Client: What are we starting from, and how does it sit?

Consultant: The target is p2-like prophage tail protein X from Novispirillaceae, possibly a single domain of it. The binder is a nanobody, numbered sequentially along its chain. Every structure and outcome here is computed rather than measured.

Target sequence: MRTYAVDQDGIRLDRVVLDAYGTLAGAYEAVIEANPGLAGRIQALMAGDVVNLPSLPNPVQGAALPQRLFD

Starting nanobody: QVQLQESGGGLVQAGGSLRLSCAASGYSIRFYDMGWYRQAPGKEREFVAAISDDGRTKYADSVKGRFTISRDNAKNTVYLQMNSLKPEDTAVYYCAAESIFLPGLLYWGQGTQVTVSS

Predicted starting complex, target first:
């Protein structure tokens, strides 16, 4: 699990999740659950907050899915 | 949703060079492994090159020594420098992104056509 260090006040958690995962679907709840100490500040994080970013299982994709870029 | 936009494709003579760019929007590529695939008419999409979030690279055997992948995280852009182009390199080239936090899920660009004539 990697972390994201917030570098300015007022950053929204959902923006961090979009930046790191590319989607909110399934990722936003997982990040909230991994960061219980941030629950009261998810709309306005503070500089110095550390956001834990879990690695998530991938959702099932269509038949055209290629292999992983790296193993 | 993550958006990837390829550019730099076109028509080029065999032996020539092209540089493809892939600009990402809506996210920072620093958390992503990035790659290029290509698809020629009547063939399956095939791997070309990848660069990891920390800068490791890999290449398909058919392009080693001719193509170079690079990334510029400050510009949120990945490049494919293609040298010594051959007619066999003719394809639509697709940029791909894989979040290190969502392994197995690739985001795709719209593709850019590369045509190499003899």
């Amino acid at each position: 699990m990697r972390t994201y260090a917030v570098d300015q006040d007022g950053i929204r958690l959902d923006r961090v999740v979009l930046d790191a995962y590319g989607t909110l679907a399934g990722a936003y709840e997982a990040v909230i659950e991994a960061n219980p100490g941030l629950a009261g500040r998810i709309q306005a994080l503070m500089a110095g907050d550390v956001v834990n970013l879990p690695s998530l299982p991938n959702p099932v994709q269509g038949a055209a899915l290629p292999q992983r870029l790296f193993d | 949703q993550v958006q990837l936009q390829e550019s730099g494709g076109g028509l080029v003579q065999a032996g020539g060079s092209l540089r493809l760019s892939c600009a990402a929007s809506g996210y920072s590529i620093r958390f992503y492994d990035m790659g290029w695939y290509r698809q020629a008419p009547g063939k399956e999409r095939e791997f070309v090159a990848a660069i990891s979030d920390d800068g490791r690279t890999k290449y398909a055997d058919s392009v080693k020594g001719r193509f170079t992948i690079s990334r510029d995280n400050a510009k949120n852009t990945v490049y494919l420098q293609m040298n010594s182009l051959k007619p066999e390199d003719t394809a639509v080239y697709y940029c791909a992104a894989e979040s290190i936090f969502l392994p197995g899920l690739l985001y795709w660009g719209q593709g850019t056509q590369v045509t190499v004539s003899s």

The nanobody's CDR1 lies against the target's Y4 and its helix around D19 and A20. CDR2 reaches target R2 and F70, while CDR3 spans target Y21, L53 and L56 and meets R68 and L69 near the C-terminus.

Client: How does F101->V + L105->R, both in CDR3, fare?

Consultant: It is predicted to boost binding greatly, and becomes the parent. V101 keeps phenylalanine's contacts with target A20, Y21 and L53 and the backbone hydrogen bond to L56, but leaves target R2, which gains a salt bridge to binder D33. R105 rests on target V60, where leucine hardly reached the target. Removing the ring may free R2 to pair with D33, though this variant cannot separate the mutations.

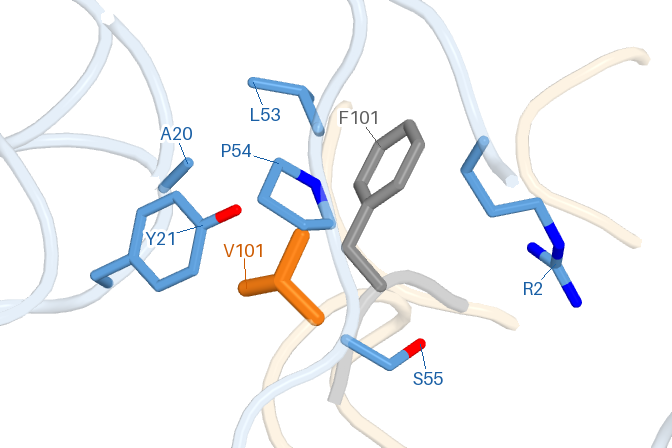
F101->V is shown near target R2, A20, Y21 and L53, with the old side chain gray, the new one orange and target residues blue. Throughout, dashed lines are the polar contacts of just the one model drawn; the text follows the consensus of the predictions, so the two can differ.

Client: What about V101->L?

Consultant: That variant is predicted to bind worse, so valine stays. Leucine retains the same hydrophobic partners but also reaches target R2, and binder D33 loses its salt bridge there. The longer side chain probably crowds the arginine.

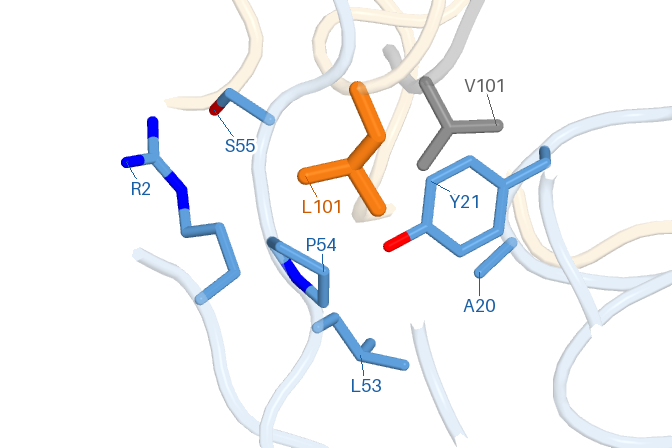
V101->L is shown with target R2, A20, Y21 and L53.

Client: And G35->N, at the end of CDR1?

Consultant: It is predicted to be harmless, with no real gain, and is not kept. Glycine only grazes target L69, and asparagine only grazes L65 and L69. Nearby contacts reshuffle, with binder F47 meeting L69 as Y37 moves to L65, and the changes apparently balance out.

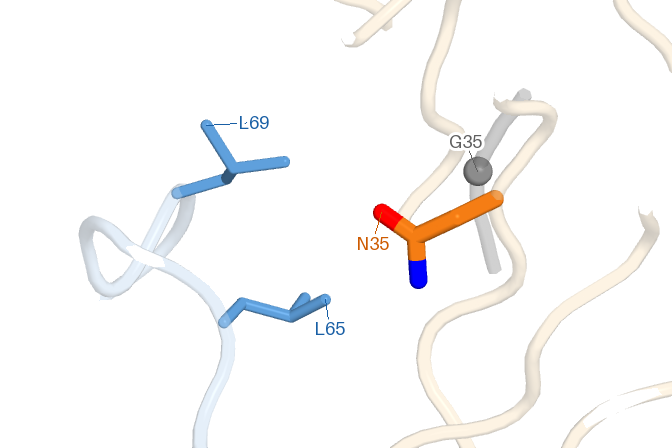
G35->N is shown beside target L65 and L69.

Client: What does I100->V do in CDR3?

Consultant: It underperforms badly in silico. Both side chains lie against target R2, but with valine the salt bridge from binder D33 disappears, as does binder L102's backbone hydrogen bond to target N58. Isoleucine's extra carbon may help hold R2 in position.

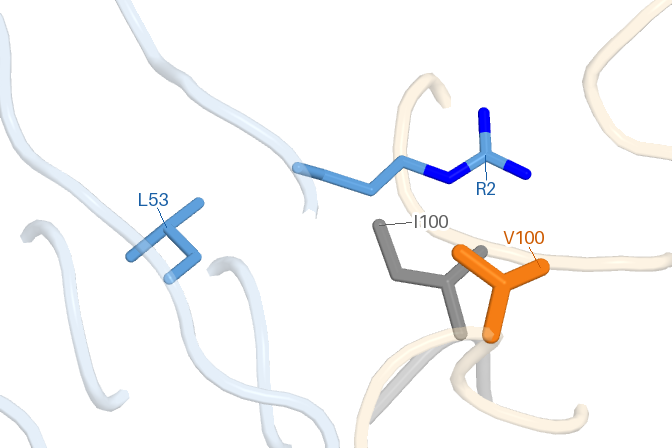
I100->V is shown with target R2 and L53.

Client: How about Y32->F + V101->F, in CDR1 and CDR3?

Consultant: The pair is expected to hurt, and the parent stands. Y32 has no stable target contact, whereas F32 meets target A20 and Y21, and the nanobody shifts. F101 again touches target R2, and the D33 salt bridge is lost. This echoes leucine at 101, although F32 may share the blame.

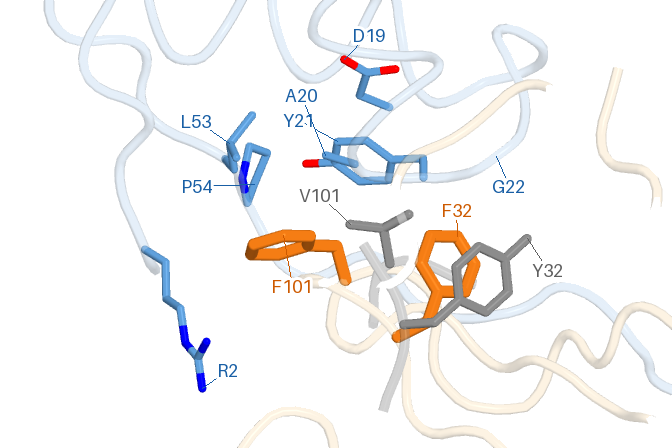
Y32->F + V101->F is shown with target R2, A20, Y21 and L53.

Client: What happens with S52->R in CDR2?

Consultant: This mutation is predicted to be helpful and joins the parent. Serine touches only target F70, while arginine lies against both F70 and R2. Binder R56 withdraws from those residues, and binder R30 gains a hydrogen bond to the target's T3 backbone. Like charges close together would normally repel, but the binder's D33 and D53 may offset that, letting the added packing count.

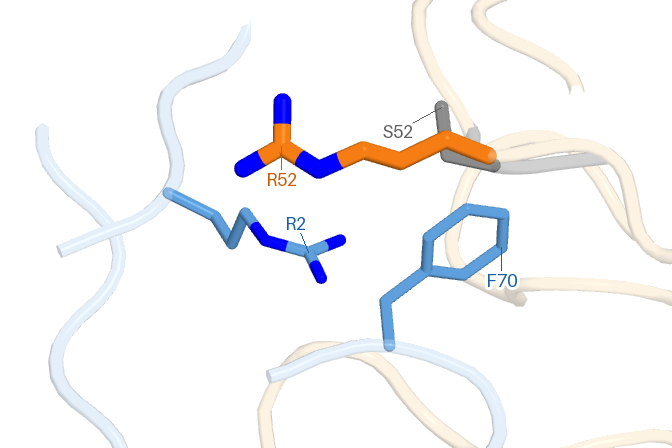
S52->R is shown with target R2 and F70.

Client: And R105->T, back in CDR3?

Consultant: Binding is predicted to stay about the same, and the parent keeps arginine. R105 rests on target V60, whereas threonine merely brushes N58, V60 and L65. That contact seems dispensable, hinting that V101 matters more in the first variant.

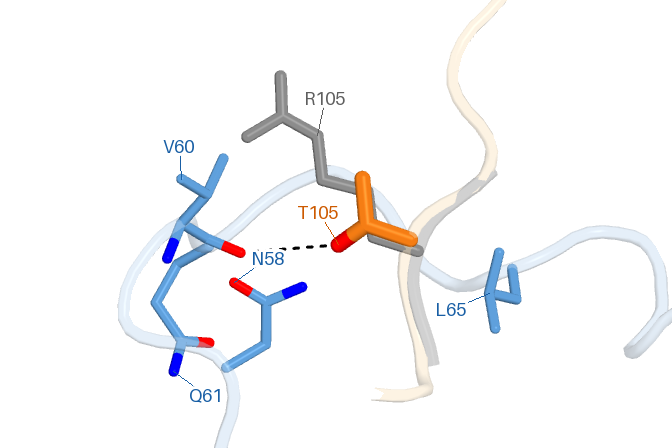
R105->T is shown near target N58, V60, Q61 and L65.

Client: What about R30->D + D33->M in CDR1?

Consultant: Together they are predicted to diminish binding sharply. In the parent, R30 engages the target's T3 backbone and Y4, while D33 pairs with R2 and touches L69 and F70. The variant has no reliable placement, so its contacts are unknown. Methionine cannot form the salt bridge, and aspartate at 30 is shorter and opposite in charge; either could matter.

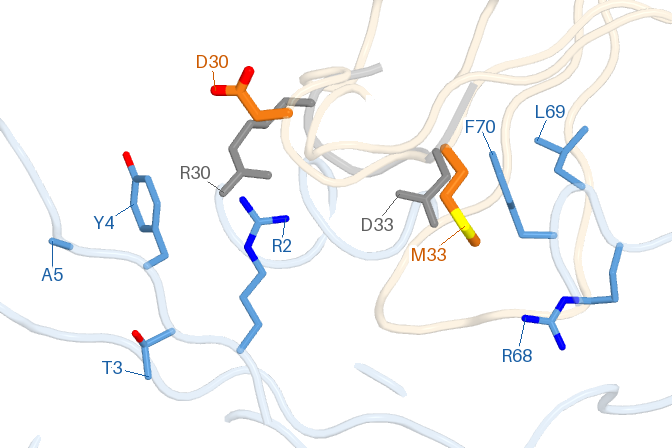
R30->D + D33->M is shown with target R2, T3, Y4, L69 and F70.

Client: How does D33->I + L106->I, in CDR1 and CDR3, turn out?

Consultant: It is predicted to bind far worse, again without a trustworthy pose. Isoleucine at 33 removes a charge partner for target R2, and branching near the backbone at 106 may spoil leucine's fit against target L69. Their separate effects are unresolved.

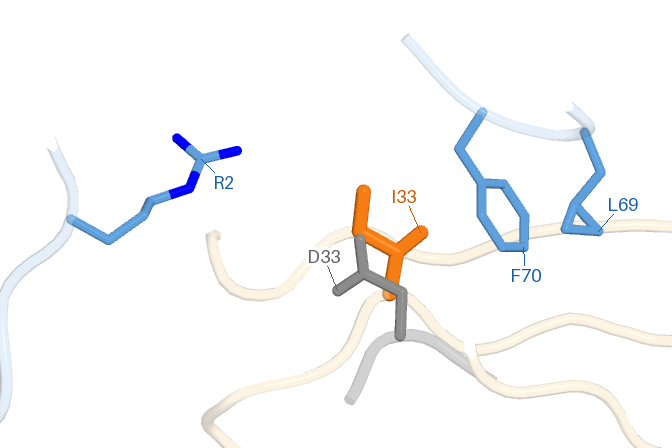
D33->I is shown with target R2, L69 and F70.

Client: What of E98->L in CDR3?

Consultant: That is predicted to be very harmful. Glutamate forms a salt bridge with target R68 and a hydrogen bond to the L69 backbone. Leucine still touches both residues but can make neither bond, and binder K58 also loses its hydrogen bond to L69. The target's tail seems to need polar anchoring as well as packing.

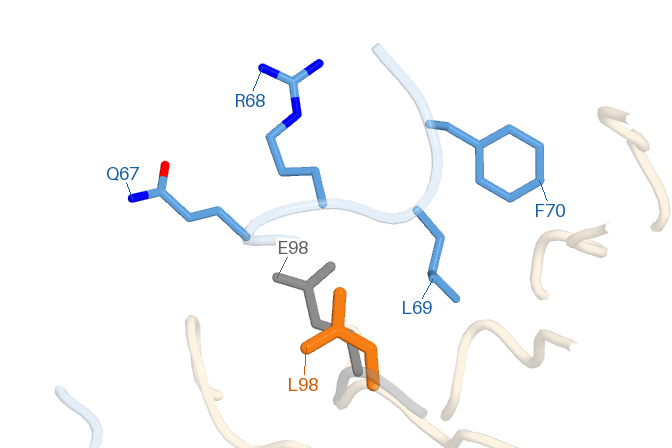
E98->L is shown with target Q67, R68, L69 and F70.

Client: And Y27->F + F31->G in CDR1?

Consultant: This variant underperforms severely in silico, and no dependable pose emerges. The parent's Y27 only skims target D19 and G22, but F31 nestles among target Y4, D19, A20 and L53. Glycine would leave that space empty, making it the likelier cause, though neither mutation appears alone.

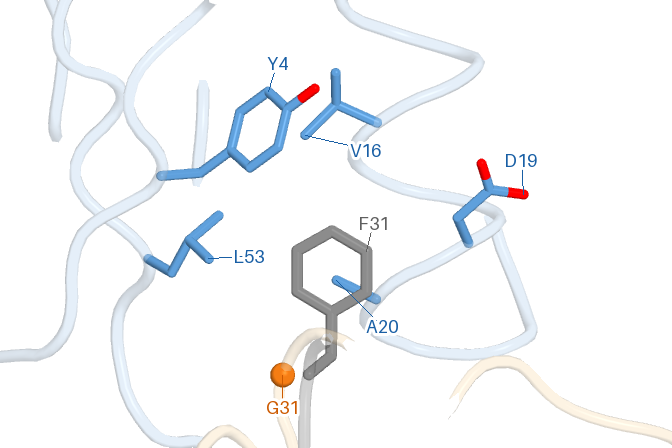
F31->G is shown with target Y4, V16, D19, A20 and L53, the variant laid onto the parent's pose.

Client: What does D53->Y do in CDR2?

Consultant: It is expected to hurt a great deal. Tyrosine lies against target R2 but gives up aspartate's salt bridge. Binder D33's bridge and R52's packing on R2 go too, suggesting that D53 supports the whole charged cluster.

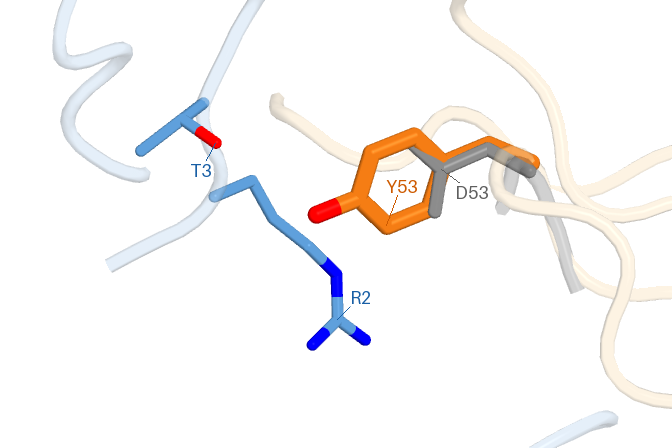
D53->Y is shown beside target R2 and T3.

Client: How about F31->L + I100->Y, in CDR1 and CDR3?

Consultant: Predicted binding is much worse, and the complex cannot be modelled with confidence. Leucine may fill the space by target Y4 and A20 less well than phenylalanine, while tyrosine may be too bulky where isoleucine meets target R2. Both explanations are conjecture.

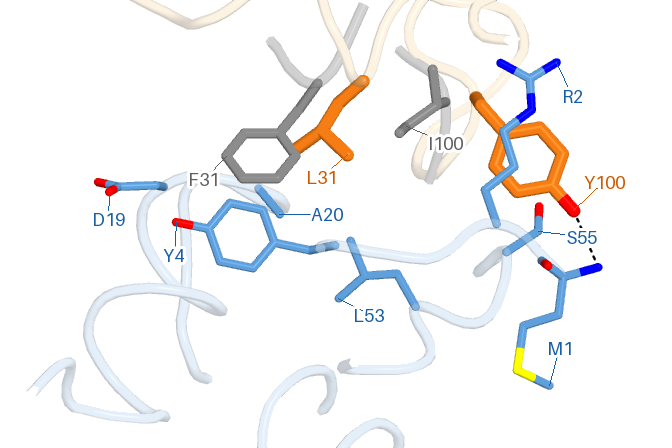
F31->L + I100->Y is shown with target R2, Y4, D19, A20 and L53.

Client: And D33->F + L102->Y, in those same loops?

Consultant: The combination is predicted to diminish binding greatly. F33 still touches target R2, L69 and F70, but without the salt bridge. Y102 keeps leucine's contacts with target Y21, L56 and N58, adding P57, P59 and a hydrogen bond to the Y21 backbone. Binder V101 loses target A20. The lost charge pair may outweigh the additions, or the ring at 102 may itself disturb the loop.

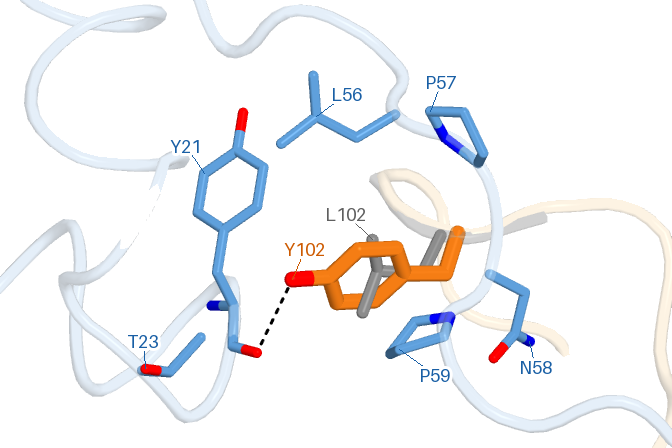
L102->Y is shown with target Y21, L56, P57, N58 and P59.

Client: What about D53->G + L102->F, in CDR2 and CDR3?

Consultant: It too is predicted to be very harmful. Glycine gives up the salt bridge and scarcely reaches target R2. F102 adds target P59 to leucine's contacts, while V101 again loses target A20. Both variants with a ring at 102 also remove an aspartate, so the ring's own effect remains uncertain.

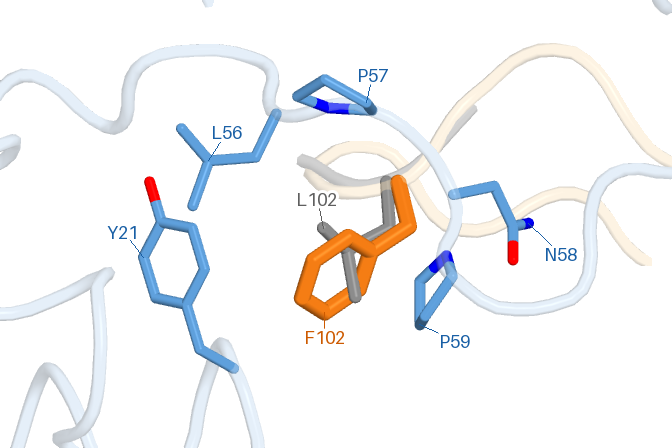
L102->F is shown with target Y21, L56, P57, N58 and P59.

Client: How does R56->S + L106->I, also in CDR2 and CDR3, fare?

Consultant: It is predicted to bind far worse. Binder position 56 hardly touches target F70 with either side chain, but I106 largely loses leucine's packing against target L69. Binder R52 also leaves target R2, and binder P103 leaves target S55. The loss at L69 is a plausible cause, although S56 could act indirectly.

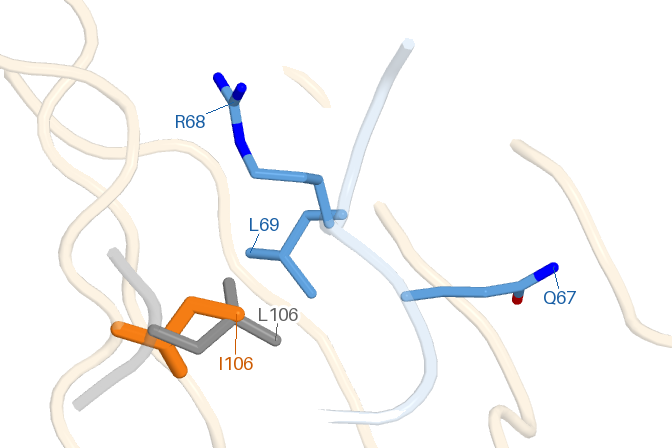
L106->I is shown with target Q67, R68 and L69.

Client: Which design comes out best overall?

Consultant: The one carrying S52->R + F101->V + L105->R. It is predicted to bind far better than the start, with a confidently modelled interface.

Final nanobody: QVQLQESGGGLVQAGGSLRLSCAASGYSIRFYDMGWYRQAPGKEREFVAAIRDDGRTKYADSVKGRFTISRDNAKNTVYLQMNSLKPEDTAVYYCAAESIVLPGRLYWGQGTQVTVSS

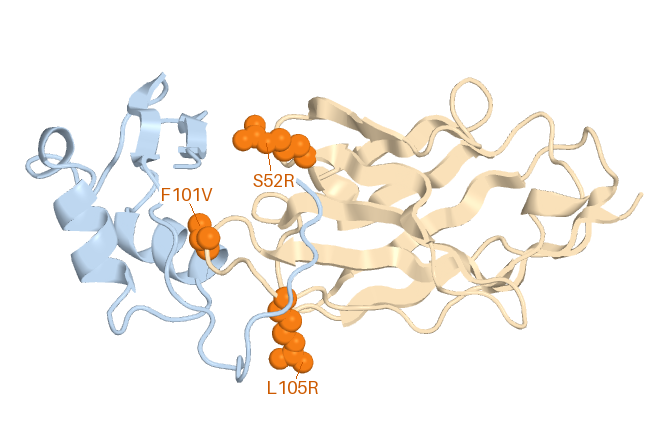
The whole final complex is shown with the target pale blue, the binder pale orange and side chains that differ from the start as orange spheres.

Client: So what does this target want from a binder?

Consultant: The predictions favor acidic partners for its arginines: binder D33 and D53 for target R2, and binder E98 for target R68 and the L69 backbone. Around R2 they also prefer arginine at binder position 52, isoleucine at 100, and a compact valine at 101 that covers target A20, Y21 and L53 without crowding the arginine.

Less directly, since the evidence comes from paired mutations, they favor keeping binder F31 against target Y4 and the helix, and L106 against target L69. Binder positions 35 and 105 tolerate the changes tried. Avoid shortening I100, enlarging V101, or trading the acidic side chains for hydrophobic ones, even when the replacement still touches the same target residues.